# Questions about a minibinder for RNA polymerase subunit omega

The target is the omega subunit of bacterial DNA-directed RNA polymerase.

Target sequence: MARVTVEDCLEHVDNRFELVMLSTKRARQLATGGKEPKLAWENDKPTVMALREIAAGLMDYAVIAEAEIVEDEPLFAAFEDESNEAV

Starting minibinder sequence: SLAMRRLARRAIRALIEFAQIILADPNPSTDDVRLFLWLAKDAIEAGALPKEFERLYRKVKKLLRKAEAGNMDRKKIRKNINKMIKIMRQNA

Every structure and every effect on binding described here is predicted by computation, and none is measured.

## 1. D31->S

On the binder's second helix, D31 forms a salt bridge with target R3. Suppose we swap in serine: would that be a predicted upgrade for binding?

No, a downgrade. The mutant cannot be placed on the target with confidence, so there are no new contacts to inspect. Serine is short and neutral, and losing the attraction to arginine is a plausible cause.

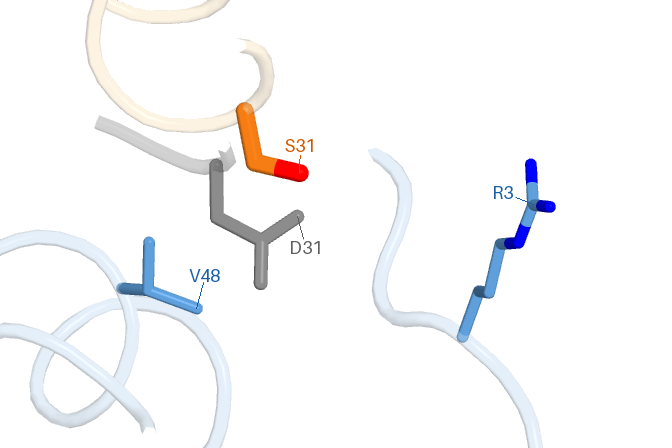
D31->S beside target R3 and V48, with the old side chain in gray, the new one in orange and target residues in blue. In every panel, a dashed line is a polar contact in that particular model; a bond that most other predictions lack is treated as absent in the text.

## 2. D31->F

Now exchange that same aspartate, the partner of target R3, for an aromatic ring. Does D31->F hurt predicted binding?

Yes, it hurts, and again no reliable pose emerges. A small polar residue and a large hydrophobic one both fall short, which suggests that the missing negative charge matters more than size. We keep D31.

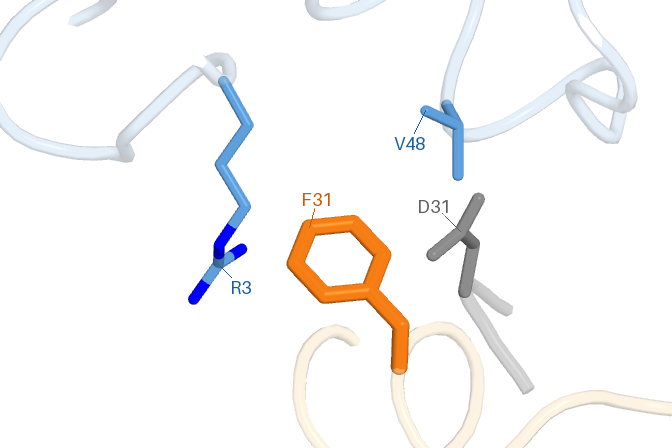
D31->F, shown with target R3 and V48.

## 3. A11->G

Binder A11, on the first helix, rests against target F17. Is A11->G expected to be a gain-of-affinity substitution?

No, it reduces predicted affinity and leaves the binder's placement uncertain. Glycine removes the methyl group available to meet the ring, and it also tends to loosen helices. Either effect could be responsible.

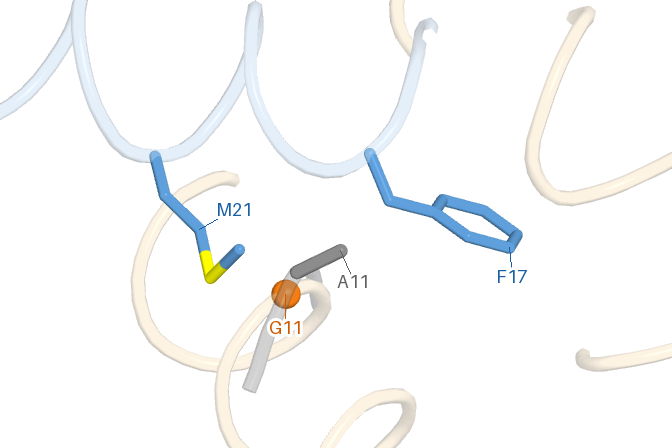
A11->G near target F17 and M21, with the mutant laid onto the earlier design's pose.

## 4. R10->W

Next door, binder R10 lies against target M21. How would you describe the impact of R10->W on modelled binding?

Negative, most likely. Tryptophan may look like a natural partner for methionine, but the mutant yields no trustworthy complex. Perhaps its rigid rings cannot fit where a flexible arginine does, though we have no contacts to confirm that. The starting design remains the parent sequence, our best so far.

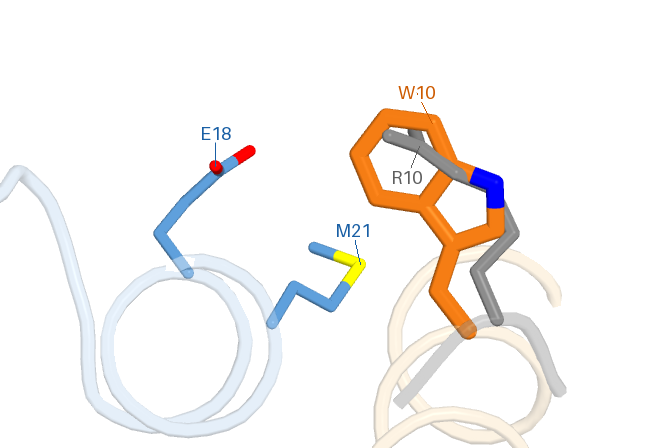
R10->W near target E18 and M21, with the mutant superimposed on the earlier design's pose.

## 5. W38->E

On the second helix, binder W38 touches two hydrophobic target residues, V6 and L19. Suppose someone puts glutamate there. Would you expect an upgrade for binding?

Yes, a large predicted upgrade. E38 gives up L19, stays against V6 and hydrogen-bonds to the V6 backbone. Contacts also appear along the first helix: binder E17 with target T24, binder F18 with target L51, and binder I21 with target T47. These wider changes suggest that the bulky tryptophan keeps the binder from seating fully. W38->E enters the parent sequence.

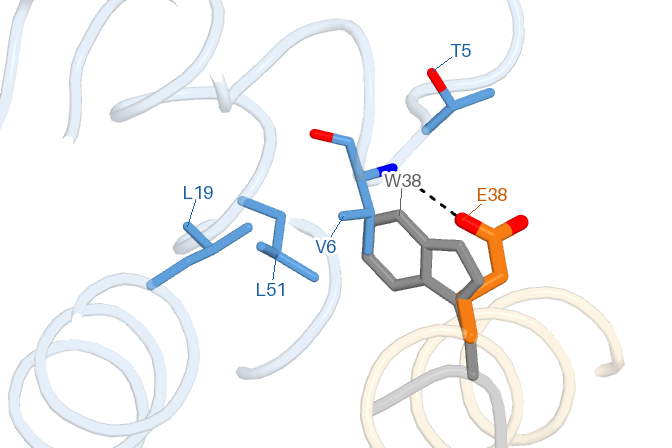
W38->E among target T5, V6, L19 and L51.

## 6. D32->E

Binder D32, on the second helix, leans on target K45 and hydrogen-bonds to target T47. Does lengthening it with D32->E hurt computed binding?

No, it helps. E32 keeps both interactions, while in the nearby binder loop S29 takes over from D25 in packing against target K45. The extra methylene may let the carboxylate reach its partner more comfortably, although such similar contacts do not fully explain the gain. We carry D32->E forward alongside W38->E.

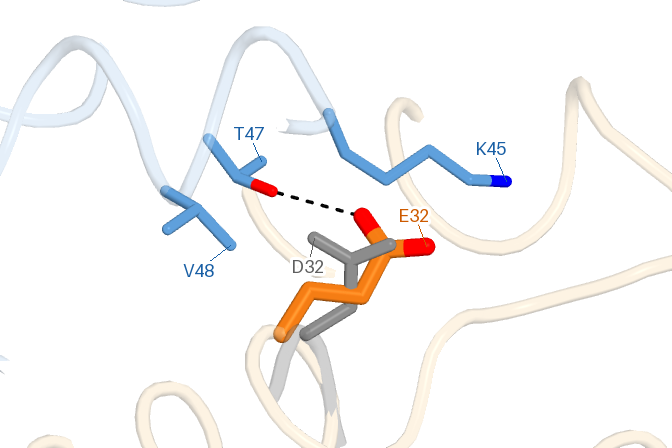
D32->E with target K45, T47 and V48.

## 7. I22->M

Binder I22, on the first helix, only grazes target T47. Is I22->M a predicted gain-of-affinity substitution?

No, modelled affinity is about the same. Methionine makes the same glancing contact, so its added reach apparently finds little to use at this edge of the interface. The parent sequence keeps I22.

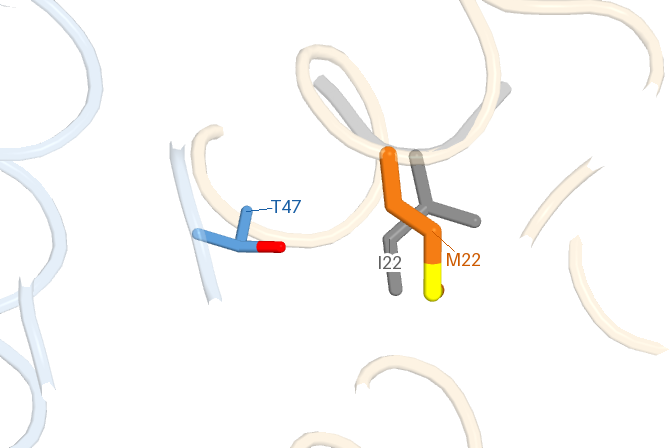
I22->M next to target T47.

## 8. E32->F

Return to binder E32, which lies against target K45 and hydrogen-bonds to target T47. What impact on binding would you expect from E32->F?

A strongly negative one, according to the prediction, with no dependable bound pose. Phenylalanine cannot make the hydrogen bond that aspartate and glutamate share, and it puts neutral bulk beside a positive lysine. The position probably needs a polar, preferably acidic, tip. E32 stays.

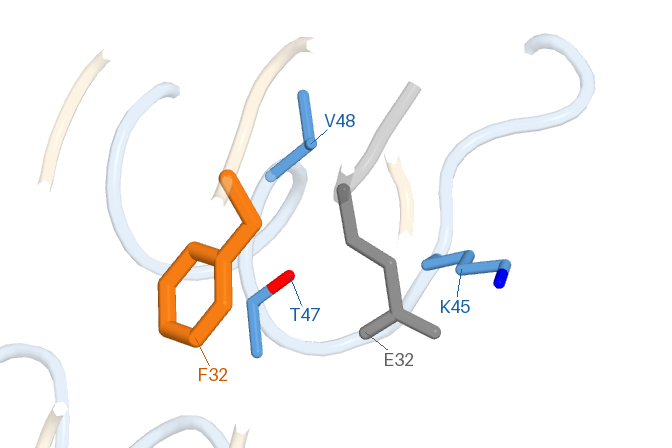
E32->F with target K45, T47 and V48.

## 9. D31->E

In the model of the current parent sequence, binder D31 just brushes target V48. Suppose we swap in glutamate: would that upgrade predicted binding?

No, it is more of a wash. E31 sits more fully against V48, without an evident benefit. Unlike serine and phenylalanine, it preserves the charge, which may be why it is tolerated, although those mutants come from an earlier parent sequence. We retain D31.

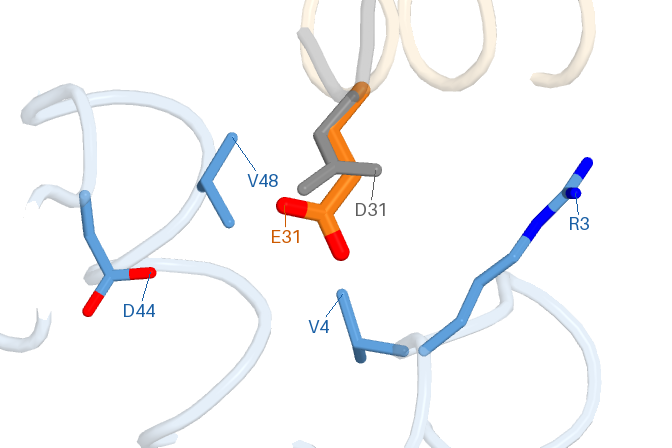
D31->E amid target R3, V4, D44 and V48.

## 10. S29->E

Binder S29, in the loop between the first two helices, touches target K45. Does S29->E hurt binding in the model?

No, predicted binding is essentially unchanged. E29 still lies against K45 but forms no salt bridge with it. With binder D25 and E32 already nearby, another acid may have little to offer that lysine. The substitution is set aside.

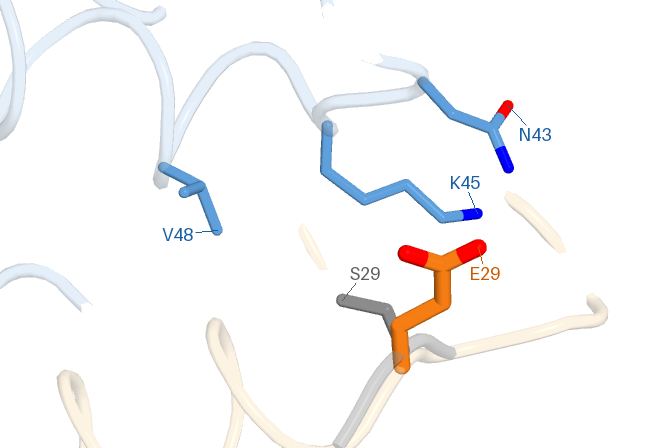
S29->E near target N43, K45 and V48.

## 11. E38->V

Binder E38 both touches target V6 and hydrogen-bonds to its backbone. Is E38->V computed to be a gain-of-affinity substitution?

No, predicted affinity hardly moves. Valine keeps the V6 contact without the hydrogen bond, and binder L35 loses its contact with target T5. Since valine does about as well as glutamate, the large gain from W38->E probably owes more to removing tryptophan than to adding a charge or a hydrogen bond. E38 remains in place.

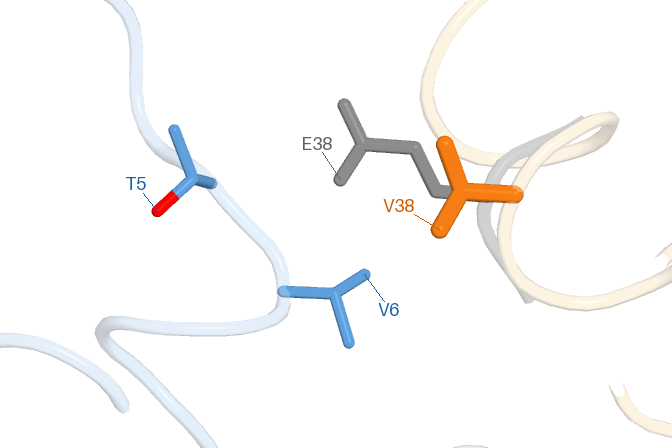
E38->V beside target T5 and V6.

## 12. L39->A

Binder L39, on the second helix, nestles among target V6, L19 and V20. How would you describe the impact of L39->A on predicted binding?

Most likely negative, and by a wide margin. Alanine only skims target R16, F17 and V20. Across the interface, binder F18 trades target L51 for T24, and binder I21 loses target A27 and R28. Leucine appears to be a hydrophobic anchor that also helps position the first helix, and we keep it.

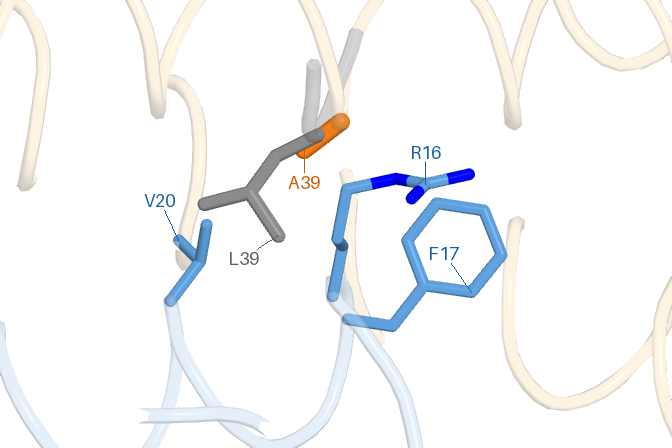
L39->A near target R16, F17 and V20, with the old binder laid onto the new pose.

## 13. L7->K

Early in the first helix, binder L7 contacts target F17 and M21. Suppose lysine takes its place. Would that be an upgrade for modelled binding?

No, the two come out about even. K7 leaves both hydrophobic partners and lies against target E18, forming a salt bridge. The new ion pair may roughly repay the lost packing. L7 stays in the parent sequence.

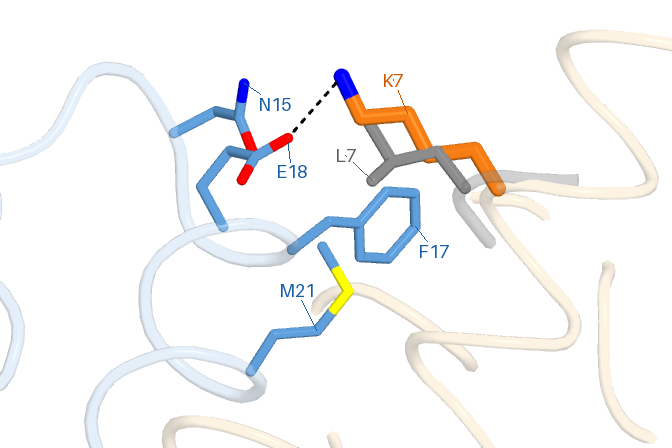
L7->K with target N15, F17, E18 and M21.

## 14. D42->I

On the second helix, binder D42 rests against target R16 and forms a salt bridge with it. Does D42->I hurt predicted binding?

No, it helps. Isoleucine gives up the salt bridge but still touches R16, and it reaches target F17 and V20 as well. Binder F18 also picks up target T24. Covering this hydrophobic patch seems to be worth more than the ion pair, whose partners must shed water to meet. D42->I joins the parent sequence.

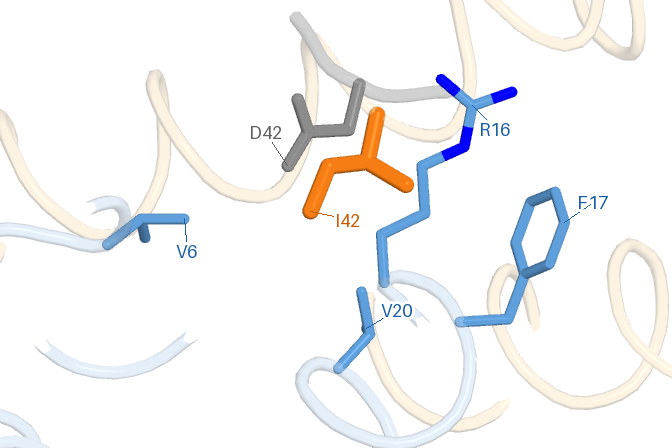
D42->I among target V6, R16, F17 and V20.

## 15. R13->K

Binder R13, on the first helix, has no consistent contact with the target. Would you expect R13->K to be a gain-of-affinity substitution?

No, computed affinity is essentially unchanged. Lysine finds no lasting partner either and carries the same charge, so the target probably sees little difference. We keep R13.

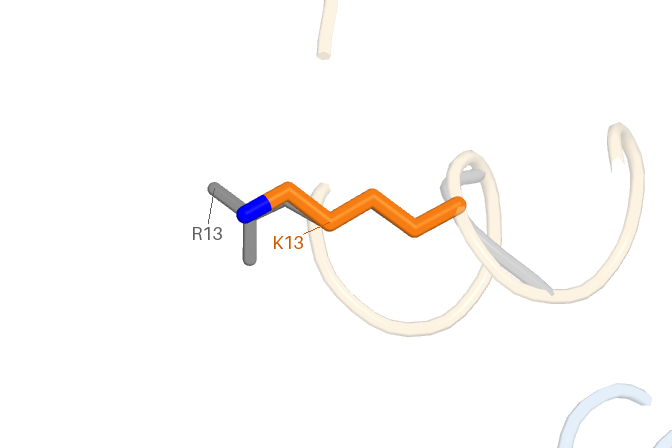
R13->K, with no target residue close enough to be drawn.

## 16. R34->L

Binder R34, on the second helix, presses against target R3, bringing like charges together, and hydrogen-bonds to the backbone of target V4. How would you describe the predicted impact of R34->L on binding?

Negligible, most likely. Leucine stays against R3, while the repulsion and the hydrogen bond both disappear. The benefit and the cost may simply cancel, and R34 is retained.

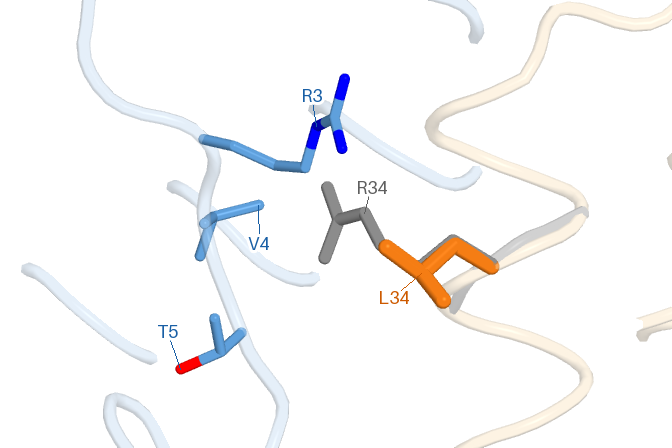
R34->L beside target R3, V4 and T5.

## The best design and what this target wants

The best design combines W38->E, D32->E and D42->I. It is predicted to bind far better than the starting design, with a confidently modelled interface.

Final sequence: SLAMRRLARRAIRALIEFAQIILADPNPSTDEVRLFLELAKIAIEAGALPKEFERLYRKVKKLLRKAEAGNMDRKKIRKNINKMIKIMRQNA

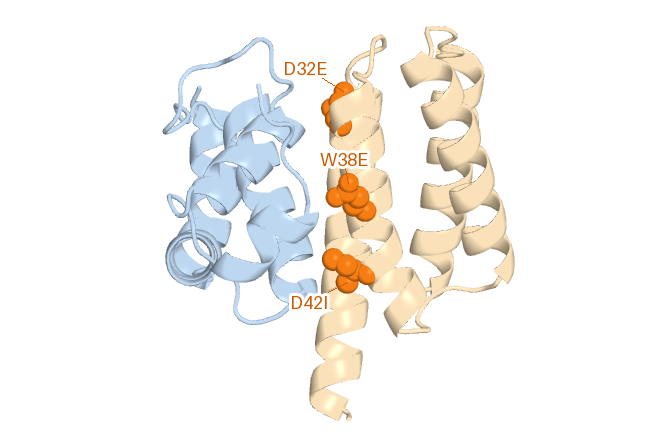
The whole final complex, with the target in pale blue, the binder in pale orange and the side chains that differ from the start as orange spheres.

The predictions favor a closely fitted hydrophobic face built from two binder helices. On the second helix, L39 covers target V6, L19 and V20, I42 reaches target F17 and V20, and L35 meets target V48 and L51. On the first, small A11 fits against target F17, while F18 and I21 cover the region around target T24, A27 and T47. The roles of binder F18, I21 and L35 rest on modelled contacts alone, since no mutant tests them.

Around that face, the predictions favor acidic side chains at binder position 31, near target R3, and at position 32, where glutamate suits target K45 and T47 better than aspartate does. Binder position 38 prefers a side chain of moderate size against target V6, either glutamate or valine. Positions 7, 13, 22, 29 and 34 each tolerate the one alternative tried.

On the binder, the predictions argue against tryptophan at 10 or 38, glycine at 11, serine or phenylalanine at 31, phenylalanine at 32 and alanine at 39. They also favor hydrophobic coverage over a salt bridge at 42, so judge each side chain by the whole patch of target that it faces.